# Minibinder interface with a Burkholderiaceae lysozyme

Target, lysozyme from Burkholderiaceae: MKYSKQALDLAKEFEAASAPVLTAYKPFPTDPWTIGWGHTKAVHEHMTCTPEQAIEFLEEDLADAQNYVNLFVKIGISQDEFDALVDFVLNVGPTAFYHSTMLRLLNENDIDGAIDEFDKWDKSAGHVVAGLLRRREAERALFAQGAAPAGEHAPEPEAQS

Starting binder: MSRIAREILRFIRENNASKEQLERIIKAFLRESAGGNPPYDVDEIDFSGLTTQQLYNNLKNMLESKKSEKVLERVKAAAKRIVAQ

Folding the sequences together gives this model.
Amino acid sequence: MKYSKQALDLAKEFEAASAPVLTAYKPFPTDPWTIGWGHTKAVHEHMTCTPEQAIEFLEEDLADAQNYVNLFVKIGISQDEFDALVDFVLNVGPTAFYHSTMLRLLNENDIDGAIDEFDKWDKSAGHVVAGLLRRREAERALFAQGAAPAGEHAPEPEAQS
Amino acid sequence: MSRIAREILRFIRENNASKEQLERIIKAFLRESAGGNPPYDVDEIDFSGLTTQQLYNNLKNMLESKKSEKVLERVKAAAKRIVAQ
């Protein structure tokens, strides 16, 4: 599957608000150099980018996250479920996702169990971070929207044709 | 899709790459895409439950989404080495 605008918009909301950072910075002194919307690969001190390059960096990072979702999730999922997981993997990384109870429950086709796992990923360095919890809640809402019963919206017969 | 990505896919199809060879090419892609330091141990990836066609479609999606020509050239070189074995 390929991520949609939903994953892009979700990542923008939580990585650097609605405006990208155009000059490399460190969020904390021990963090890697960061530019655009949370991009760190090959970023160095004094690096700059255009708004267009910041979008390209985010699209590259989303593409990398999507590769891991496509490889690790063994069941069929909706576009909304996929986009939520792509943002989750972008933020928490593929190692954490691979070992997660969330992924295990997904691959057992326990969708309700997987939905309940999102809000548990609210910590950094052992402490609850309100910004992470807000991001998990947004991902959960998008994921759960994609898991809604067919009677609540038009059936997906188009996925079969 | 870049010309190099199309060349890789053509090479794989023309040589009838096995499931195991596709798995090795996917791992090479993940390593090269991360500059040799992937955020996940790619040798731990469980490809069981994926068909040869699903692995091909995953690799096609990866190659279509990769813009770096330098990464794609290195993946092409790796694909040639893998298929030659």
């Amino acid at each position: 599957m390929k991520y949609s605008k939903q994953a892009l918009d979700l990542a923008k909301e939580f990585e650097a608000a609605s405006a990208p950072v155009l000059t490399a910075y460190k969020p904390f002194p021990t963090d890697p150099w960061t530019i655009g919307w949370g991009h760190t690969k090959a970023v160095h001190e004094h690096m700059t980018c255009t708004p267009e390059q910041a979008i390209e960096f985010l699209e590259e990072d989303l593409a990398d996250a999507q590769n891991y979702v496509n490889l690790f999730v063994k069941i069929g999922i909706s576009q909304d479920e996929f986009d939520a997981l792509v943002d989750f993997v972008l933020n928490v990384g593929p190692t954490a996702f691979y070992h997660s109870t969330m992924l295990r429950l997904l691959n057992e086709n326990d969708i309700d169990g997987a939905i309940d796992e999102f809000d548990k990923w609210d910590k950094s360095a052992g402490h609850v971070v309100a910004g992470l919890l807000r991001r998990r809640e947004a991902e959960r809402a998008l994921f759960a929207q994609g898991a809604a019963p067919a009677g609540e919206h038009a059936p997906e017969p188009e996925a079969q044709s | 899709m870049s010309r190099i990505a199309r060349e890789i896919l053509r090479f794989i199809r023309e040589n009838n790459a096995s499931k195991e060879q596709l798995e090795r090419i996917i791992k090479a892609f993940l390593r090269e895409s991360a500059g040799g330091n992937p955020p996940y141990d790619v040798d731990e990836i469980d490809f069981s439950g994926l068909t040869t066609q699903q692995l091909y479609n995953n690799l096609k999606n990866m190659l279509e989404s990769k813009k770096s020509e330098k990464v794609l050239e290195r993946v092409k070189a790796a694909a040639k080495r893998i298929v030659a074995q």

All structures and binding outcomes here were computed, not measured.

## Binder helix 3 and the target's N-terminus

Step 1 made N61I+M62A in helix 3 of the starting binder, the first reference. Asn61 had hydrogen-bonded to the backbone of target Met1 and touched Lys2, while Met62 lay against target Asn67 and Leu71. With both replacements, recognition of the target was predicted to improve, and the variant became the reference. Ile61 packed against target Met1 and Lys2, whose long carbon chains probably suited a nonpolar partner. Ala62 only grazed target Asn67.

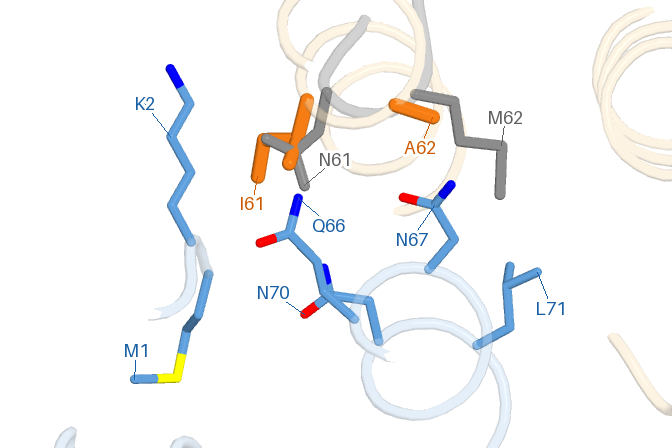
N61I+M62A near target Met1, Lys2, Asn67 and Leu71, with old side chains gray, new ones orange and target residues blue. Dashes in these pictures mark polar contacts in a single prediction; the discussion ignores those that don't recur across predictions.

Step 2 tried F47V+N58E. Loop residue Phe47 had brushed target Leu71 and Lys74, and Asn58 in helix 3 had hydrogen-bonded to the backbone of target Asn70. The pair sharply reduced predicted binding and was dropped. No reliable pose emerged. Glutamate cannot donate a hydrogen bond as asparagine does, but the smaller Val47 may also have been responsible.

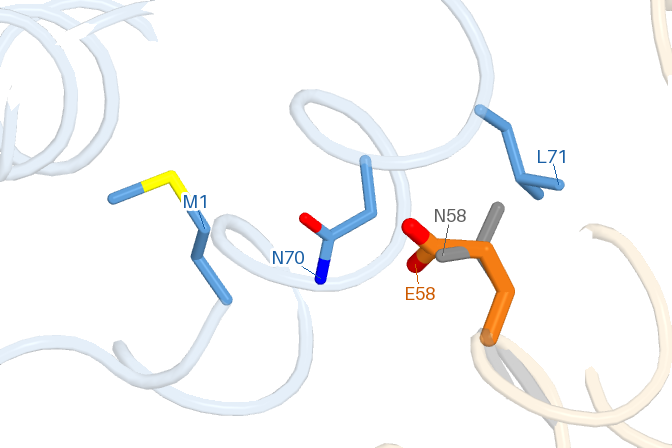
N58E overlaid on the reference pose, near target Asn70 and Leu71.

Step 3 made A62T, where alanine had scarcely reached target Asn67. With this replacement the target was expected to be held far more weakly, so Ala62 stayed. The complex could not be modelled with confidence. Since the larger methionine had been accommodated, threonine's branched shape and poorer helix propensity were likelier causes than size.

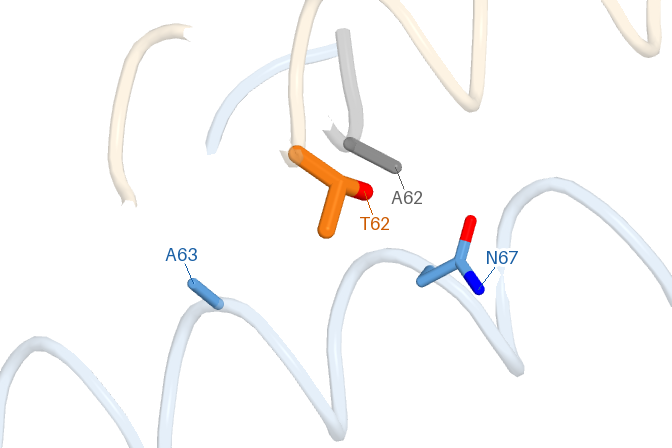
A62T near target Ala63 and Asn67.

Step 4 applied I61N alone, replacing the isoleucine that rested on target Met1 and Lys2. Modelled engagement of the target waned greatly, and the reference stood. Asn61 kept only the Lys2 contact. This isolated the value of Ile61 alongside Ala62 and suggested that nonpolar cover of target Met1 mattered.

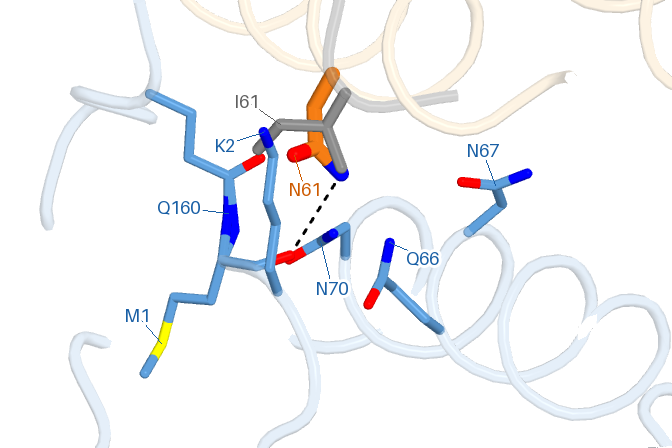
I61N near target Met1, Lys2, Gln66 and Asn70.

Step 5 put I61S at the same contact with target Met1 and Lys2. The predicted effect on the binder's hold was a much looser grip, and Ile61 remained. Serine only skimmed those residues and their neighbors, apparently too short and polar to fill the site.

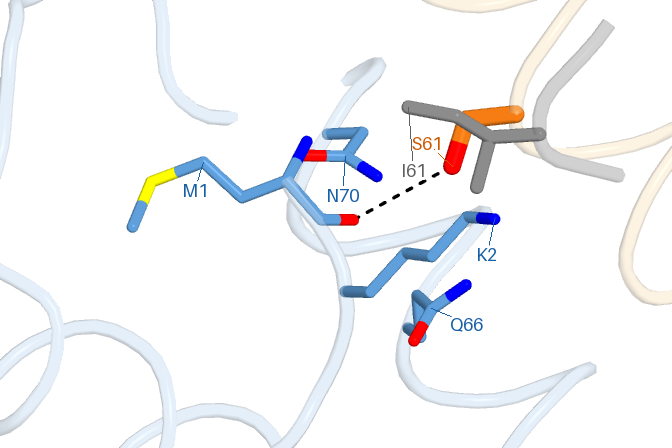
I61S near target Met1, Lys2, Gln66 and Asn70.

## The binder loop around target Leu71 and Lys74

Step 6 combined L50F+K66Q. Leu50 had lain against target Leu71 and Lys74. Lys66, just past helix 3, had formed salt bridges with target Glu60 and Asp64 but sat near the like charge of target Lys41. With these replacements, recognition was predicted to improve, making this the new reference. Phe50 kept both partners, Gln66 had no lasting contact, and binder Leu30, Pro39 and Tyr40 gained packing. A broader nonpolar face or relief of charge repulsion could each have helped.

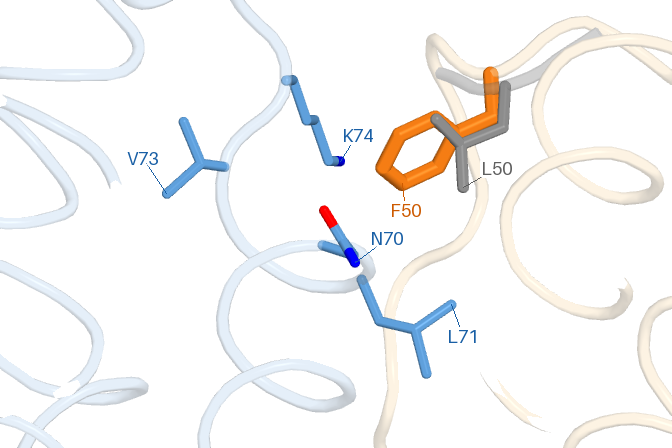
L50F near target Leu71, Val73 and Lys74.

Step 7 tested S48Y+A62S. Ser48 had made a backbone hydrogen bond with target Lys74, and Ala62 had grazed target Asn67. In this binder, the pair cut predicted binding severely and was not kept. No dependable pose was found. Tyrosine may have crowded the loop, or serine may have weakened helix 3.

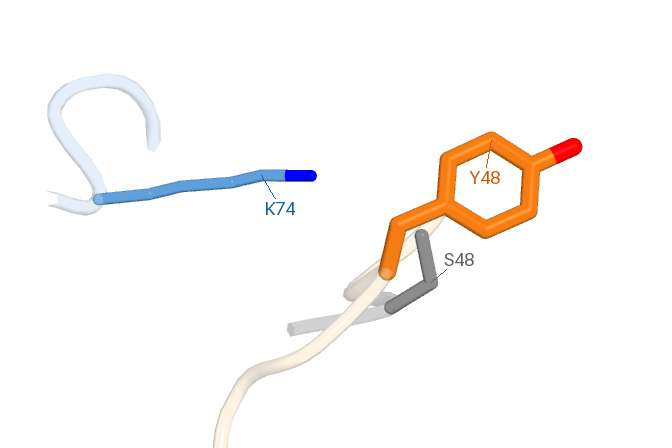
S48Y overlaid on the reference pose, beside target Lys74.

Step 8 made E44I at a loop residue joined to target Tyr98 by a backbone hydrogen bond. If it were adopted, the target was expected to be held more weakly, so Glu44 stayed. Ile44 preserved that bond and added packing against Tyr98, while binder Asn58 lost touch with target Leu71. These contacts did not clearly explain the decline.

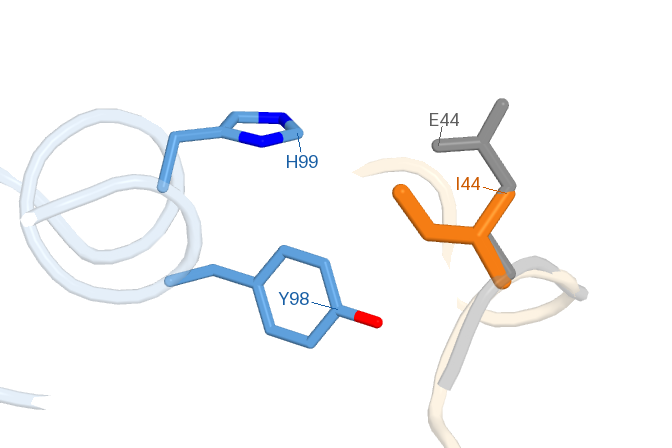
E44I near target Tyr98 and His99.

Step 9 paired D46I+I61F. Asp46 had held target Lys74 through a salt bridge and a backbone hydrogen bond, and Ile61 had covered target Met1 and Lys2. Computed engagement by this variant fell steeply, and it was discarded. Its placement on the target was uncertain. Isoleucine could not pair with the lysine's charge, and phenylalanine may have been too bulky at 61.

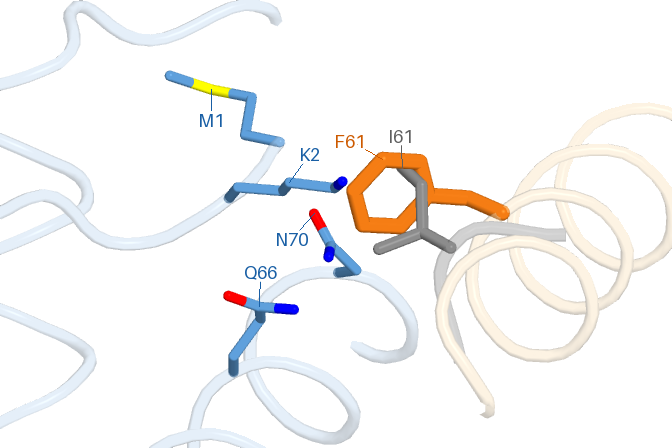
I61F near target Met1, Lys2, Gln66 and Asn70.

Step 10 introduced F50Q+I61T, replacing the nonpolar contacts with target Leu71 and Lys74 and with target Met1 and Lys2, respectively. The modelled hold became far looser, leaving the reference unchanged. Gln50 traded its packing for a hydrogen bond to the Leu71 backbone, and Thr61 retained only Lys2. One polar bond probably could not repay the packing lost at both sites.

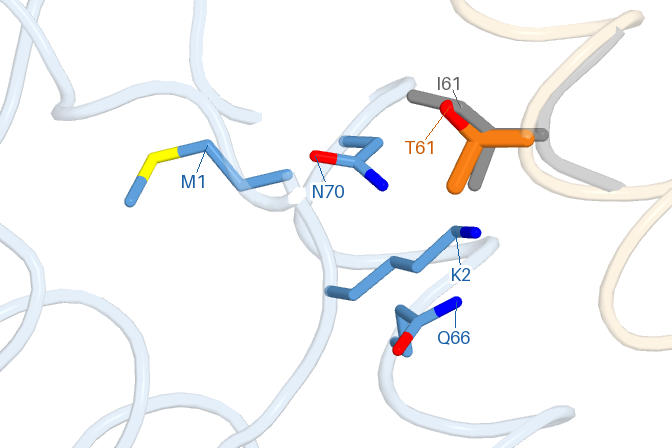
I61T near target Met1, Lys2, Gln66 and Asn70.

Step 11 made F29M+S48Q. Phe29 in helix 2 had lightly touched target Asn67, and Ser48 had its backbone bond with target Lys74. With this pair, recognition was predicted to deteriorate, and neither replacement was kept. Gln48 maintained the bond, while Met29 found no stable partner. So small a contact change left the cause unclear.

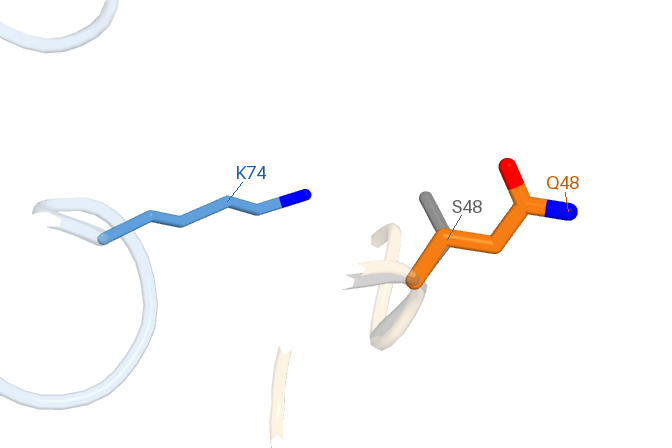
S48Q beside target Lys74.

## The target's aromatic patch and the flanking contacts

Step 12 tried Y40S+E64Y. Loop residue Tyr40 had nestled among target Tyr68, Phe72, Pro94, Thr95 and Tyr98, and Glu64 in helix 3 had formed a salt bridge with target Lys2. Together they reduced predicted binding and were set aside. Ser40 made no persistent contact, Tyr64 hardly reached Lys2, and the binder shifted, losing backbone bonds to target Thr95, Tyr98 and Lys74. Removing the ring probably unseated the loop, though the lost charge pair may have contributed.

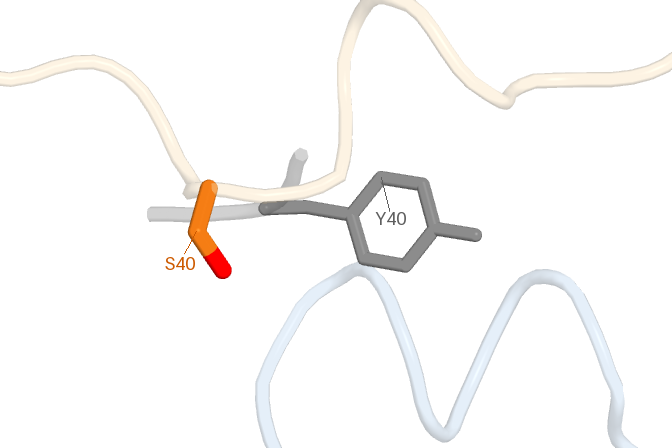
Y40S, with the old binder overlaid on the new pose and no target residue close enough to draw.

Step 13 combined T51R+I61N. Loop residue Thr51 had no regular target partner, whereas Ile61 lay on target Met1 and Lys2. With both adopted, the target was expected to be held much more weakly, so the reference stayed. Arg51 found no partner either, and Asn61 again lost Met1. Given step 4, I61N alone could account for the result.

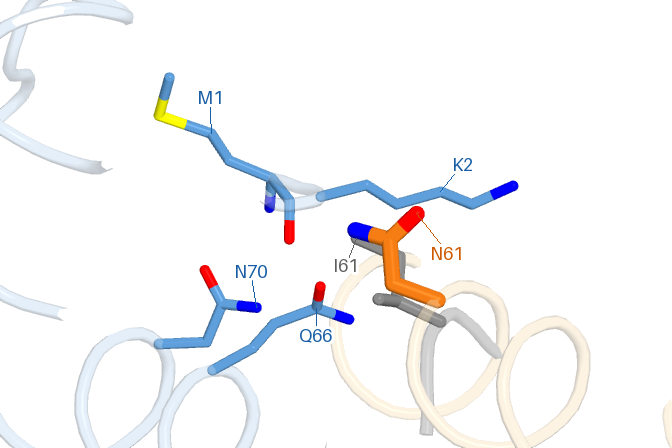
I61N near target Met1, Lys2, Gln66 and Asn70.

Step 14 made F50Y, adding a hydroxyl to the ring that lay on target Leu71 and Lys74. Predicted engagement waned, and Phe50 was retained. Tyr50 left Leu71, packed against target Phe72 and Lys74, and hydrogen-bonded to the Phe72 backbone. The pose moved, and binder Pro39 lost target Pro94 and Thr95. Satisfying the hydroxyl may have drawn the loop out of place.

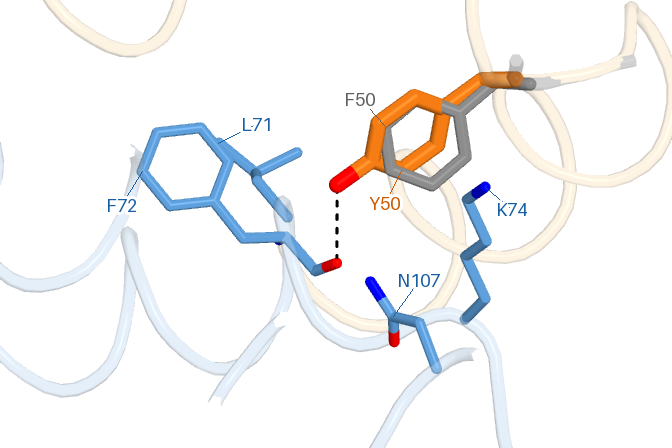
F50Y near target Leu71, Phe72 and Lys74, with the old binder overlaid on the new pose.

Step 15 tested I26Y+A62G. Ile26 in helix 2 had pressed on target Leu71, and Ala62 had brushed target Asn67. The computed hold was drastically looser, and the pair was dropped. No trustworthy pose resulted. Tyrosine may have been too large at 26, while glycine, like threonine and serine at 62, favors helices less than alanine does.

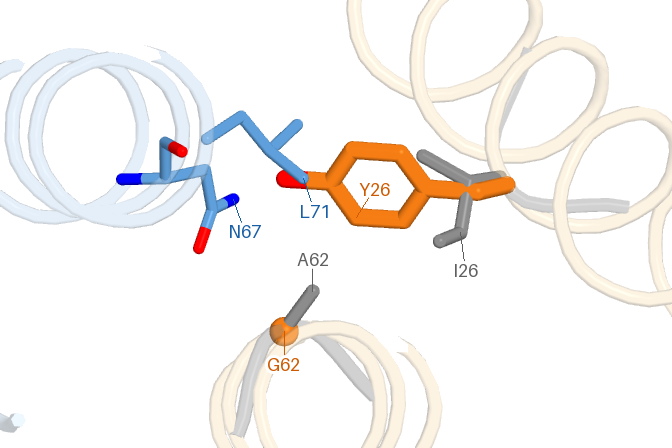
I26Y+A62G overlaid on the reference pose, near target Asn67 and Leu71.

Step 16 made Y40F, removing the hydroxyl from the ring set among target Tyr68, Phe72, Pro94, Thr95 and Tyr98. With this replacement, recognition was predicted to improve, and the variant became the reference. Phe40 kept the same partners, so contacts alone did not explain the gain. This largely nonpolar patch plausibly preferred a ring with no polar group to bury.

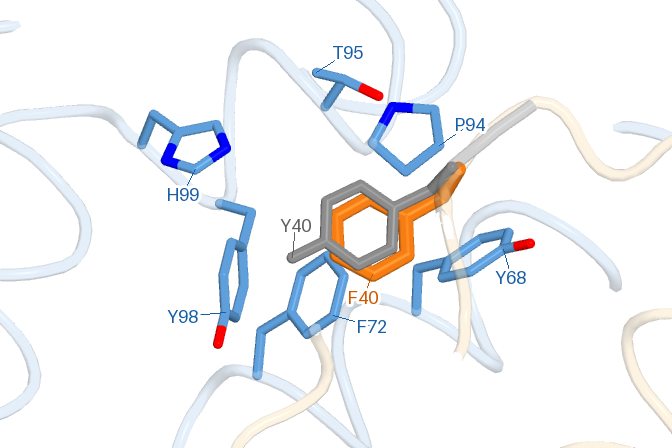
Y40F among target Tyr68, Phe72, Pro94, Thr95 and Tyr98.

Step 17 paired F47M+S65L. Phe47 had just reached target Leu71, and Ser65 in helix 3 had hydrogen-bonded to target Gln66. The pair greatly reduced predicted binding and was not carried forward. The binder had no well-defined pose. Leucine could not make serine's bond, and the ring at 47, also removed in step 2, may have supported the loop.

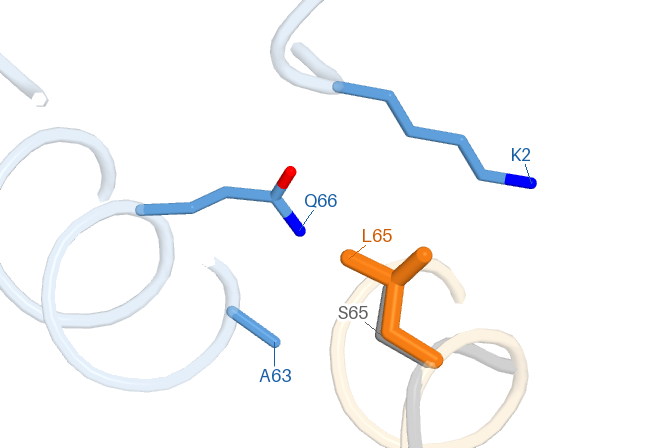
S65L overlaid on the reference pose, near target Lys2, Ala63 and Gln66.

Step 18 applied F40Y+E64N to the ring in the target's aromatic patch and the glutamate paired with target Lys2. With these adopted, the target was expected to be held far more weakly, and the reference stood. Tyr40 kept the ring's contacts, but Asn64 lost the salt bridge and binder Ser65 lost its bond to target Gln66. The drop exceeded the gain in step 16, suggesting that E64N added a cost.

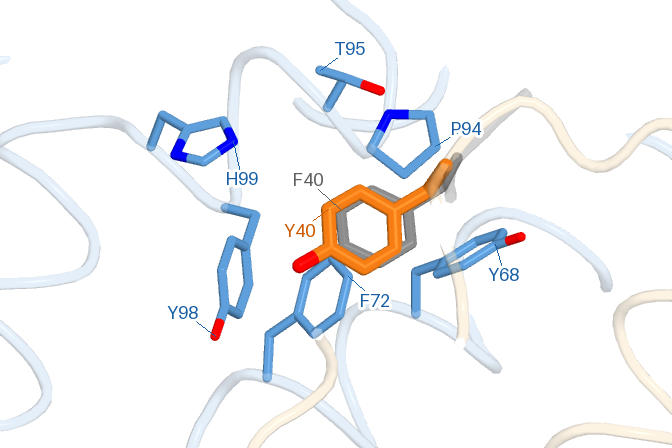
F40Y among target Tyr68, Phe72, Pro94, Thr95 and Tyr98.

## What the target wants from a binder

The best design came from step 16. It carried Y40F+L50F+N61I+M62A+K66Q and was predicted, with a confident pose, to bind far better than the starting binder.

Final binder: MSRIAREILRFIRENNASKEQLERIIKAFLRESAGGNPPFDVDEIDFSGFTTQQLYNNLKIALESQKSEKVLERVKAAAKRIVAQ

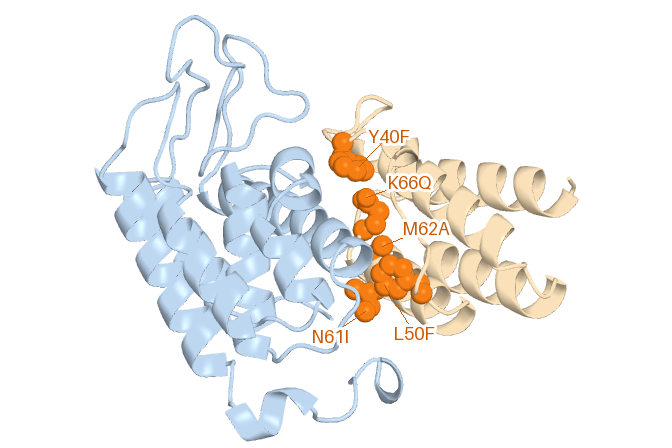
The final complex, with the target pale blue, the binder pale orange and side chains that differ from the start as orange spheres.

The predictions favored nonpolar side chains at three binder positions: Phe40 in the patch around target Tyr68, Phe72 and Tyr98, Phe50 against target Leu71 and Lys74, and Ile61 over target Met1 and Lys2. They also preferred alanine to threonine at 62, perhaps to keep helix 3 intact.

Around these, the favored design kept binder Ile26 on target Leu71, the acidic Asp46 and Glu64 opposite target Lys74 and Lys2, and hydrogen bonds from Asn58 and Ser65 to target Asn70 and Gln66. These positions and Phe47 were changed only in pairs, so their individual importance remained uncertain.

The predictions argued against a ring hydroxyl at 40 or 50, small polar residues at 61, and isoleucine at 44, where an added contact still came with weaker modelled binding.